Side-chain swaps in a nanobody against a DUF1905 protein

The target is a DUF1905 domain-containing protein from Actinomycetes: MIGIGLAVEFRTGCEGLGSVVVEWAFDGEVIEWRGPAPYFFVAMPEADSAELKEEARSLIYWGQIPVLVIIGGTEFRTALFPRGGRYLVPLKDAVRHAESIGEGDTVAVVLRPAPKGS

The starting binder is a nanobody: QWQLVESGGGLVQAGGSLRLSCTASGFTSRNLAFAWYRQTAGNEREWVAFIDDDGETSYAKSVKGRFTISRDNAKNTVYLQMNSLKPEDTAVYYCATIERAGYIFRGTPYWGQGTPVTVSS

Predicted starting complex, target first:
Amino acid sequence: MIGIGLAVEFRTGCEGLGSVVVEWAFDGEVIEWRGPAPYFFVAMPEADSAELKEEARSLIYWGQIPVLVIIGGTEFRTALFPRGGRYLVPLKDAVRHAESIGEGDTVAVVLRPAPKGS
Amino acid sequence: QWQLVESGGGLVQAGGSLRLSCTASGFTSRNLAFAWYRQTAGNEREWVAFIDDDGETSYAKSVKGRFTISRDNAKNTVYLQMNSLKPEDTAVYYCATIERAGYIFRGTPYWGQGTPVTVSS
């Protein structure tokens, strides 16, 4: 059922026992979306999004998936939300500034589902 | 002050159709997402369908292809068109809404009172 686009690969086959986790890795272009303040996102590929949705189905809250994300040297928690068959990864101000990310840049993203406090 | 009012429930024969409506009023934001849940006696509420304020939709596997959620943003109203109804769809159907805070939906949703649907075999 799972295994497509899982980081188990190397980005697939992660055992979540503190050393290996199930992750998705992809590149994406930074886009701006939604006001009143501009928010920036990177879209997860459609196939990866479908896999993540099935794997994280029990974690979905109002269409959103809680995740842990790694971009460059920065690790952060956020929620993904669906748009047009893809999940959008929000890039908070602190992350963009830490990684010198601007609209139109291509970034490498690694993420995994991350339920809070469980 | 705020209200969620469901309507359209009732008794229908298996294979039939019903259209549920839910109107939100008294909310200050137009950035509401809606969901339909259903509940049978002795069980927890089960998610059925979701539509966000941009019109993105998703469905539980048990209803995909038979149910369609839609919305009229001008009226803050969400609809659930239920086709090819089965006795297993018998439940109290609840509308729920949540306001978008920035780019995400967060906090406790608001719930309607429910509208009963009975599908007879």
């Amino acid at each position: 059922m799972i295994g497509i686009g899982l980081a188990v690969e190397f980005r697939t086959g992660c055992e979540g026992l503190g050393s290996v986790v199930v992750e998705w890795a992809f590149d994406g272009e930074v886009i701006e979306w939604r006001g009143p303040a501009p928010y920036f996102f990177v879209a997860m590929p459609e196939a990866d999004s479908a896999e993540l949705k099935e794997e994280a189905r029990s974690l979905i809250y109002w269409g959103q998936i809680p995740v842990l994300v790694i971009i460059g040297g920065t690790e952060f928690r956020t929620a993904l939300f669906p748009r047009g068959g893809r999940y959008l990864v929000p890039l908070k101000d602190a992350v963009r500034h830490a990684e010198s990310i601007g609209e139109g840049d291509t970034v490498a993203v690694v993420l995994r589902p991350a339920p809070k406090g469980s | 002050q705020w209200q969620l009012v469901e309507s359209g429930g009732g008794l229908v024969q298996a294979g039939g159709s019903l259209r549920l409506s839910c109107t939100a009023s008294g909310f200050t934001s137009r950035n509401l997402a809606f969901a339909w849940y259903r509940q049978t006696a002795g069980n927890e509420r089960e998610w059925v369908a979701f539509i966000d304020d941009d019109g993105e939709t998703s469905y539980a596997k048990s209803v995909k292809g038979r149910f369609t959620i839609s919305r009229d943003n001008a009226k803050n109203t969400v609809y659930l068109q239920m086709n090819s109804l089965k006795p297993e769809d018998t439940a109290v159907y609840y509308c729920a809404t949540i306001e978008r805070a920035g780019y995400i939906f967060r906090g406790t949703p608001y719930w309607g009172q429910g509208t009963p649907v009975t599908v007879s075999s």

Residues are numbered sequentially along each chain, without an antibody scheme. Every gain, loss and unchanged result here is a computational estimate, and the structures are likewise computed rather than measured.

The site centers on the target's W62, a loop tryptophan surrounded by the binder's A33 and A35 in CDR1, F50 in CDR2, and A96, I98, F105 and P109 in CDR3. The target's Y39, F41, F81 and P90 form a largely aromatic patch on its strands, covered by the binder's Y103 in CDR3. From CDR2, D54 pairs with target R34, while E56 lies against target P82 and R83. Each new design is built from, and compared with, the best so far, called the working design.

What happens with F34M in CDR1 and R100N in CDR3, where the old side chains only graze target W62 and F81, respectively? The design is expected to be a much weaker binder. It has no reliable placement on the target, and such light contacts do not explain the loss.

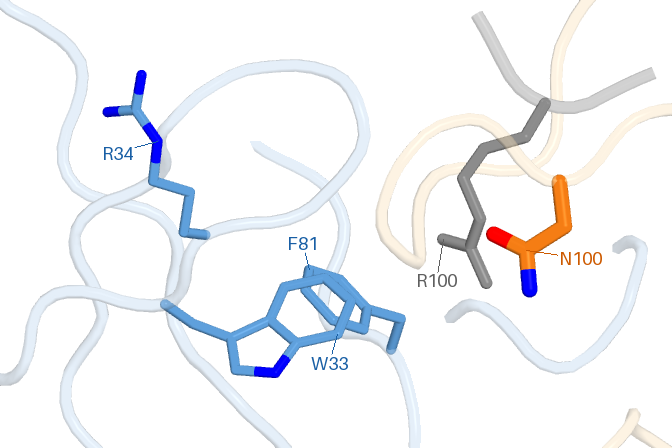
R100N beside target W33, R34 and F81, with the old side chain gray, the new one orange and the target's residues blue. Each close-up shows one of several predicted models, with close polar atoms joined by dashes; only those that persist from model to model count as bonds in the text.

How about E56P with F105I? The glutamate hydrogen-bonds to the backbone of target G84, and the phenylalanine rests on target W62 and Q64. The pair is predicted to diminish binding. The new contacts are uncertain, but proline may strain CDR2, and isoleucine lacks a broad aromatic face.

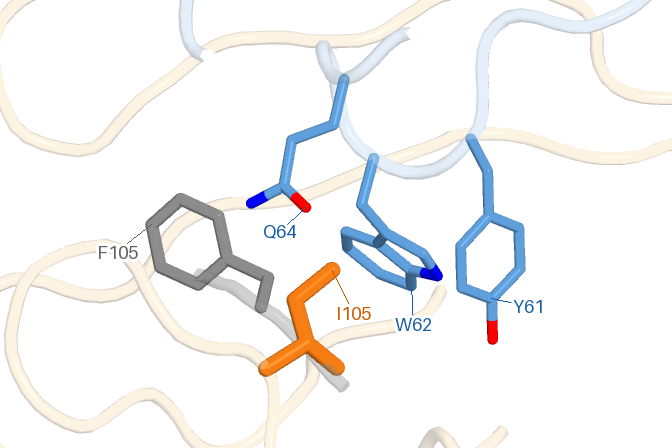
F105I with target Y61, W62 and Q64.

What if D54K and Y103R replace the partners of target R34 and the aromatic patch? The result is a large predicted loss. No dependable arrangement emerges; plausibly, lysine repels the target's arginine and the added charge at 103 sits poorly among rings.

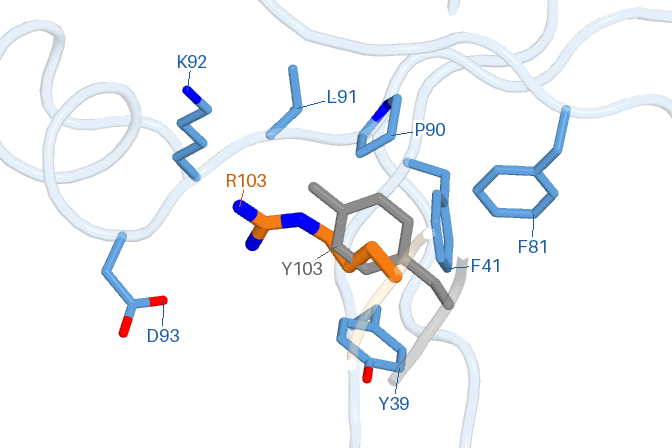
Y103R near target Y39, F41, F81 and P90.

How do A33V, E56Y and R100Q fare, given that the original residues meet target W62, P82 to G84, and, faintly, F81? The calculation disfavors them. Their placement is unclear, though valine could crowd the tryptophan and tyrosine may not reproduce the glutamate's hydrogen bond.

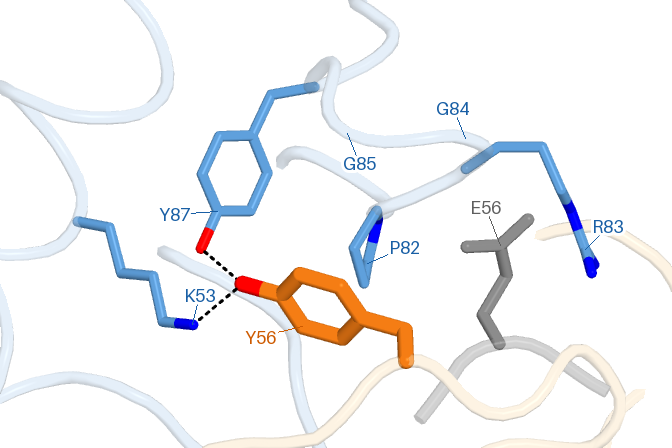
E56Y alongside target P82, R83 and G84.

What follows from E56R and F105Y, at positions lying against target R83 and W62, respectively? Binding is predicted to diminish sharply. Without a trustworthy structure, we can only infer that arginine is unwelcome beside another arginine, or that the new hydroxyl is awkward to bury.

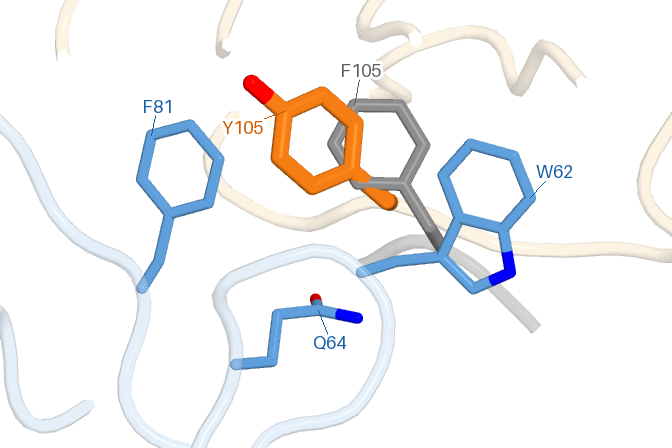
F105Y with target W62, Q64 and F81.

Does side-chain size matter in E56D with I98T? The glutamate reaches target G84, while the isoleucine nestles against target Y61 and W62. This design is expected to be a weaker binder. Its contacts are unresolved, but aspartate keeps the charge with less reach, and threonine offers less nonpolar surface, so either could contribute.

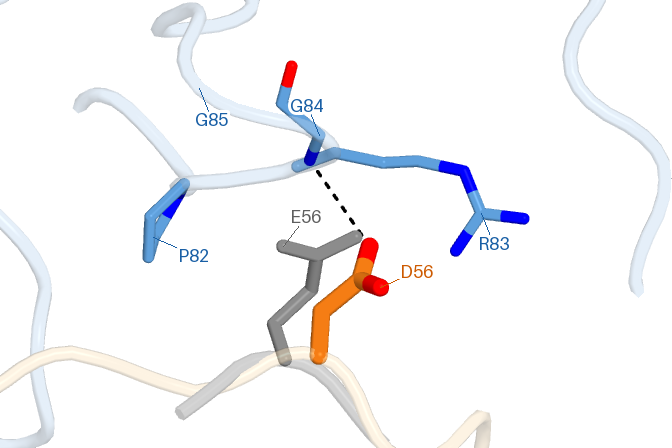
E56D beside target P82, R83, G84 and G85.

What about D53Y, at a CDR2 position with no lasting target contact, together with Y103N, whose tyrosine covers the aromatic patch and hydrogen-bonds to target T78? The calculation strongly disfavors the pair. No convincing complex results, perhaps because a small, polar asparagine leaves the patch uncovered.

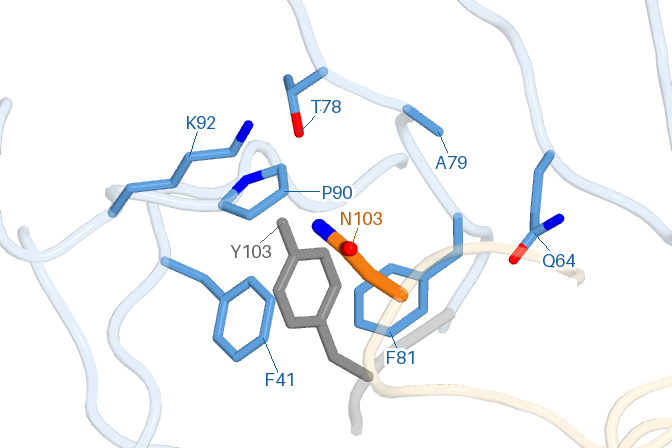
Y103N laid onto the earlier design's pose, with target F41, T78, F81 and P90.

Where do E56D and Y103G lead, altering the residues that meet target G84 and the aromatic patch? They bring a large predicted loss. The binder's position is uncertain, but glycine has no side chain to cover the patch, and the shorter acid may add to the cost.

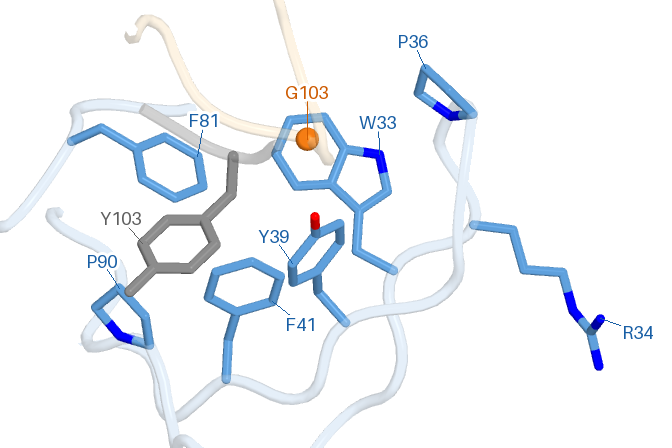
Y103G with target Y39, F41, F81 and P90.

What comes of trimming three side chains with E56A, T97S and I98V? Binder E56 lies on target P82 and R83, T97 in CDR3 brushes target W62, and I98 meets that ring and target Y61. A much weaker binder is expected. There is no firm structure to inspect, though several losses of packing could be adding up.

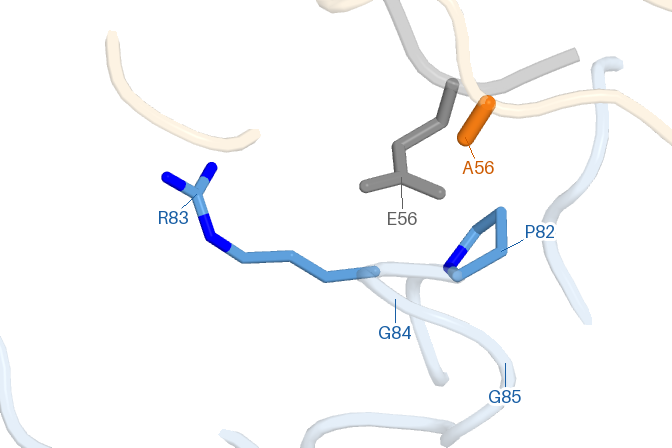
E56A next to target P82, R83 and G84.

And A33D, F34M and G102A? The original alanine sits against target W62, the phenylalanine skims it, and the CDR3 glycine just reaches target Y39. These swaps are predicted to diminish binding greatly. The fit is unresolved; burying a charge against tryptophan is a plausible cause, although the other swaps cannot be excluded.

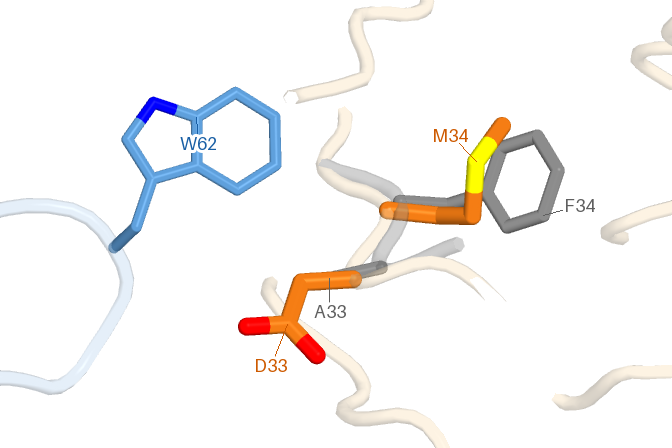
A33D and F34M laid onto the earlier design's pose, beside target W62.

What do Y103L and P109N do, replacing the ring on the aromatic patch and the proline on target W62? Predicted binding stays about the same, and the working design is kept. Leucine holds target Y39 and P90 but gives up F41, F81 and T78. Asparagine still lies against target W62 and hydrogen-bonds to it and to Y61. Elsewhere, binder I104 gains contact with target A79, while binder G107 loses its backbone hydrogen bond to target Y61. These changes may roughly cancel.

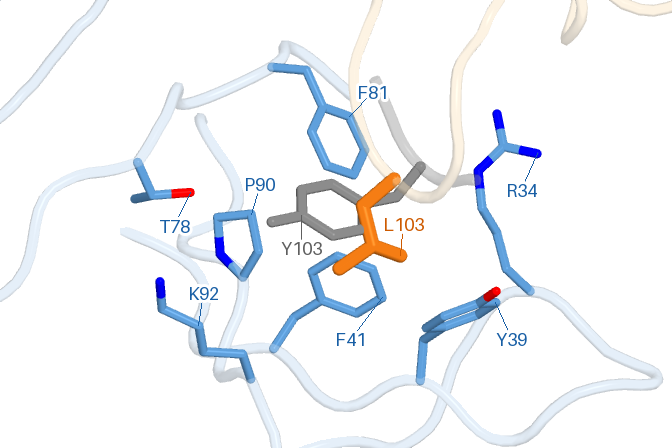
Y103L among target Y39, F41, F81 and P90.

How does the design respond to I98S and F105M, both at positions bearing on target W62? It is heavily disfavored by the calculation. New contacts cannot be assigned, but a small polar group and a flexible chain probably enclose the tryptophan less well.

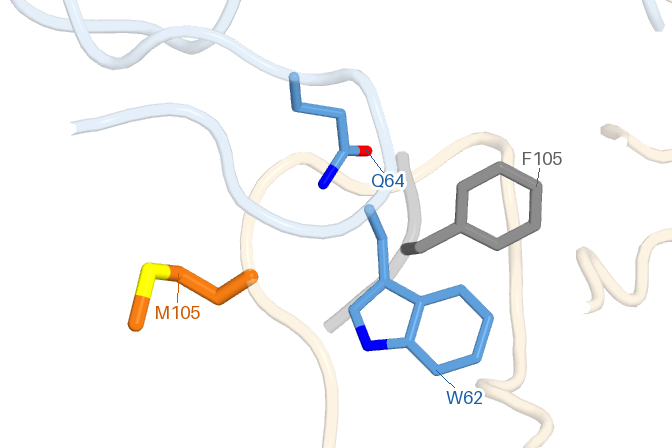
F105M laid onto the earlier design's pose, with target W62 and Q64.

What of I98D, R100G and I104F, all in CDR3? Binder I98 presses on target Y61 and W62, while R100 grazes target F81 and I104 grazes target Q64 and A79. The predicted loss is large. No settled arrangement appears, and charge in a nonpolar contact, a looser loop or added bulk could each be responsible.

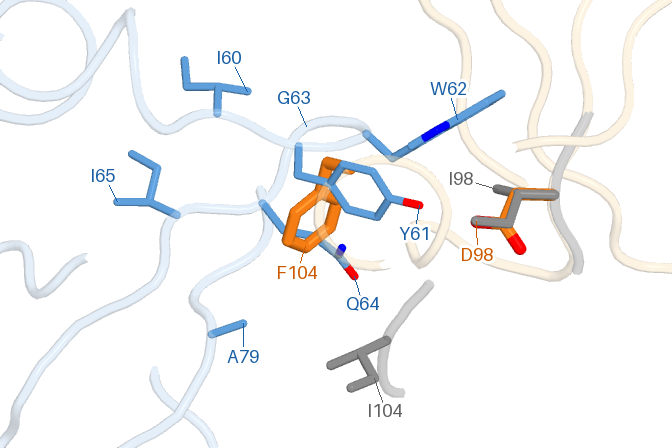
I104F and I98D laid onto the earlier design's pose, near target Y61, W62, Q64 and A79.

What happens with S58D in CDR2, where serine only just meets target K53, and Y103F, which removes the hydroxyl from the ring on the aromatic patch? The pair is predicted to boost binding, and both swaps enter the working design. Aspartate forms a salt bridge with K53 on the target's helix. Phenylalanine keeps target Y39, F81 and P90, loses F41 and T78, and makes a backbone hydrogen bond to target Q64. The charge pair is an appealing explanation, though this design does not separate the swaps.

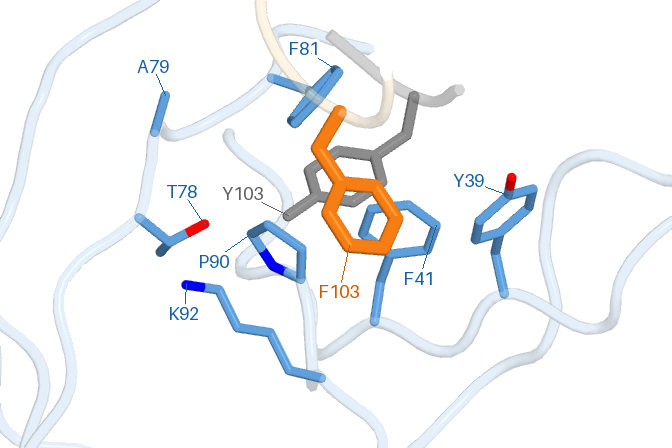
Y103F with target Y39, F41, T78, F81 and P90.

How do F34N, D53N and F103I compare? Binder F34 brushes target W62, D53 now has a salt bridge to target R34, and F103 covers the patch. This design is expected to be a far weaker binder. Its placement is doubtful, but neutralizing the acid would remove the charge pair, and branched isoleucine may fit the patch poorly.

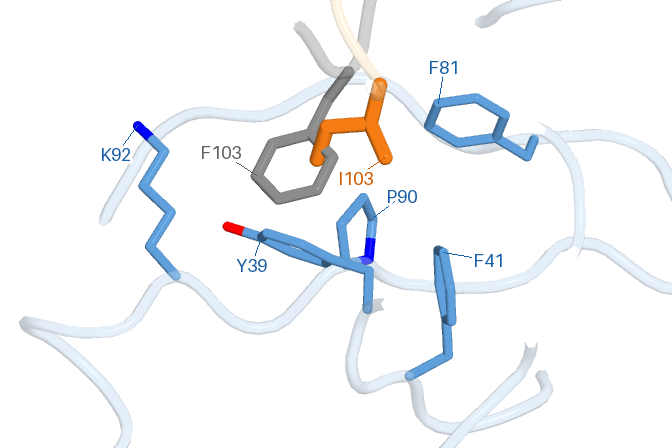
F103I beside target Y39, F41, F81 and P90.

What do E56D and I98T do in the present background, where the old residues still meet target P82 to G84 and target Y61 and W62? This time the predicted loss is large. Again the contacts cannot be read with confidence, and the apparent need for reach at 56, nonpolar bulk at 98, or both, persists.

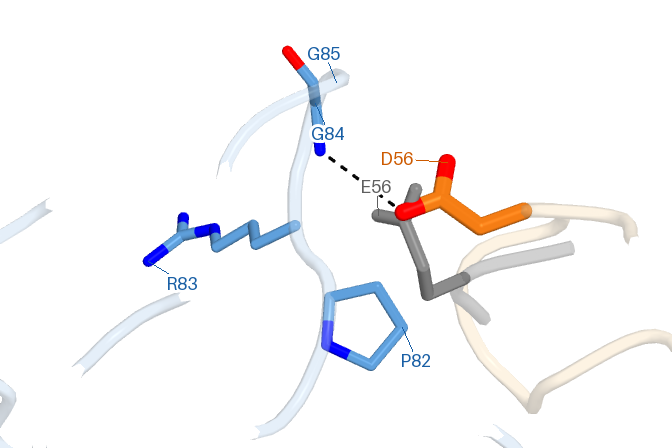
E56D near target P82, R83, G84 and G85.

What about R100L with F103Y? The arginine now lies against the similarly charged target R34, and the phenylalanine rests on target Y39, F81 and P90. The calculation favors this pair, which is carried forward. Leucine has no persistent target contact, while tyrosine regains target F41. Binder F105 picks up target Y61, although backbone hydrogen bonds from binder F105 to target Q64 and binder G107 to target Y61 disappear. Less repulsion or fuller coverage of the patch may account for the gain.

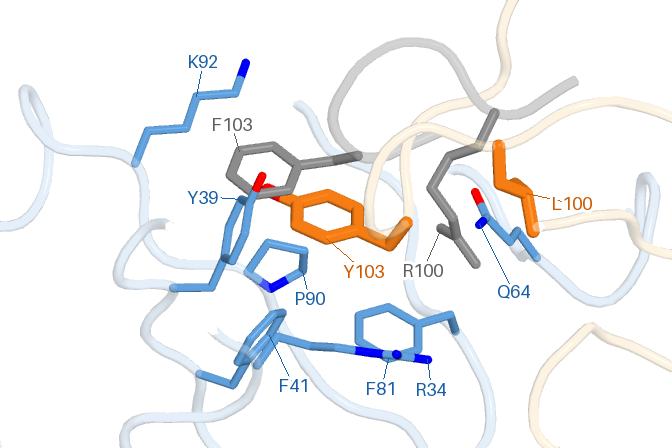
F103Y and R100L with target R34, Y39, F41 and F81.

How does E56D fare alongside L100G, when the glutamate bonds to target G84 and the leucine has no regular partner? Binding is predicted to diminish steeply. No reliable complex is available, but the shorter acid is again a suspect, and glycine may make CDR3 too flexible.

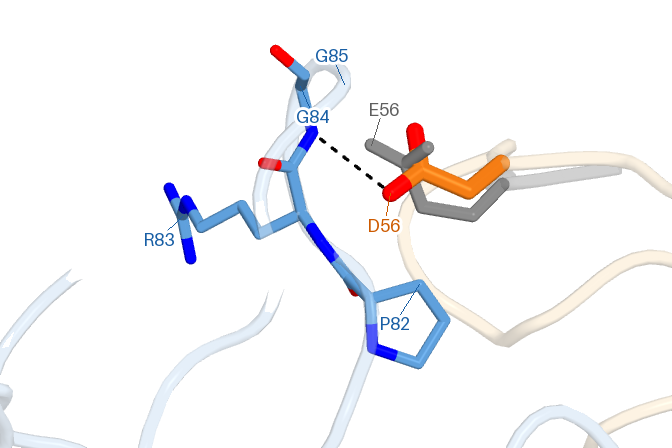
E56D with target P82, R83 and G84.

What results from R30S in CDR1 with L100R and G107K in CDR3, when none of the outgoing residues consistently touches the target? There is a predicted gain, and this becomes the working design. Serine and lysine find no steady partners, and arginine returns to the like-charged target R34. Binder Y103 adds contacts with target W33 and R34 but loses its backbone bond to target Q64, and binder F105 leaves target Y61. The contacts do not clearly explain the gain, and they caution against assuming that arginine at 100 is costly.

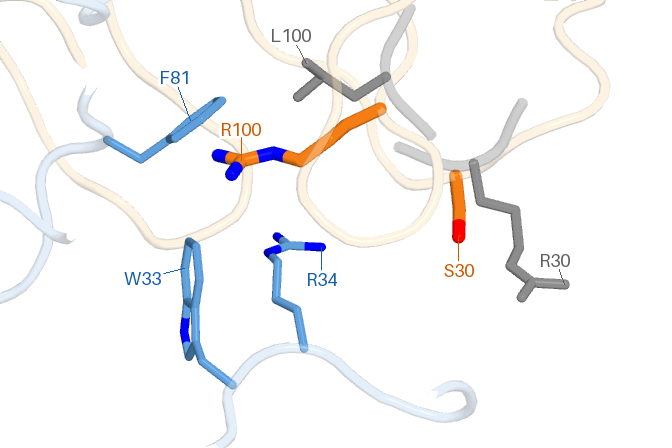
L100R and R30S with target W33, R34 and F81.

That design is the best of the series: QWQLVESGGGLVQAGGSLRLSCTASGFTSSNLAFAWYRQTAGNEREWVAFIDDDGETDYAKSVKGRFTISRDNAKNTVYLQMNSLKPEDTAVYYCATIERAGYIFRKTPYWGQGTPVTVSS

It differs from the start by R30S, S58D and G107K, since positions 100 and 103 have returned to their original residues. It is expected to be a much stronger binder than the start, with moderate confidence in the modelled interface.

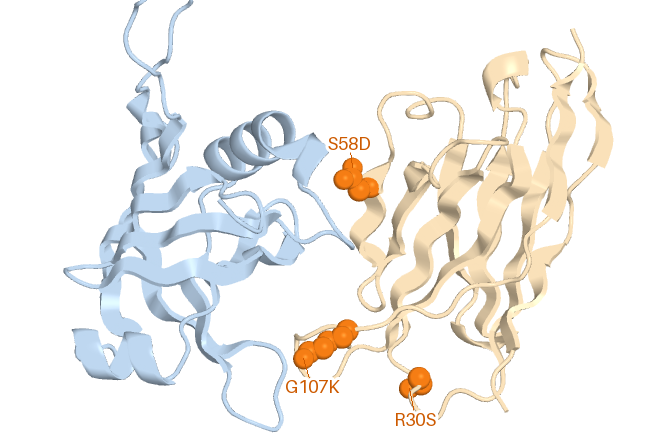
The whole final complex, with the target pale blue, the binder pale orange and the side chains that differ from the start as orange spheres.

So what does this target want? The predictions favor a nonpolar enclosure for its W62, built from the binder's small A33, A35 and A96 and its larger F50, I98, F105 and P109. Asparagine at 109 is tolerated in one pairing. For the target's aromatic patch, they favor tyrosine or phenylalanine at binder position 103, with leucine holding level in that same pairing.

Around this core, the favored designs present an acidic CDR2. In the final model, binder D53 and D54 pair with target R34, and binder D58 pairs with target K53 and R57, while the binder's framework K61 meets target E54. Glutamate appears to suit binder position 56, where it reaches the backbone of target G84; every design replacing it is disfavored, even with aspartate.

The predictions argue against positive charge at binder positions 54 and 56, smaller or polar residues at 98, added bulk or charge at 33, replacing F105, and putting glycine, asparagine or arginine at 103. Because the swaps always come in groups, each of these preferences remains an inference from the pattern.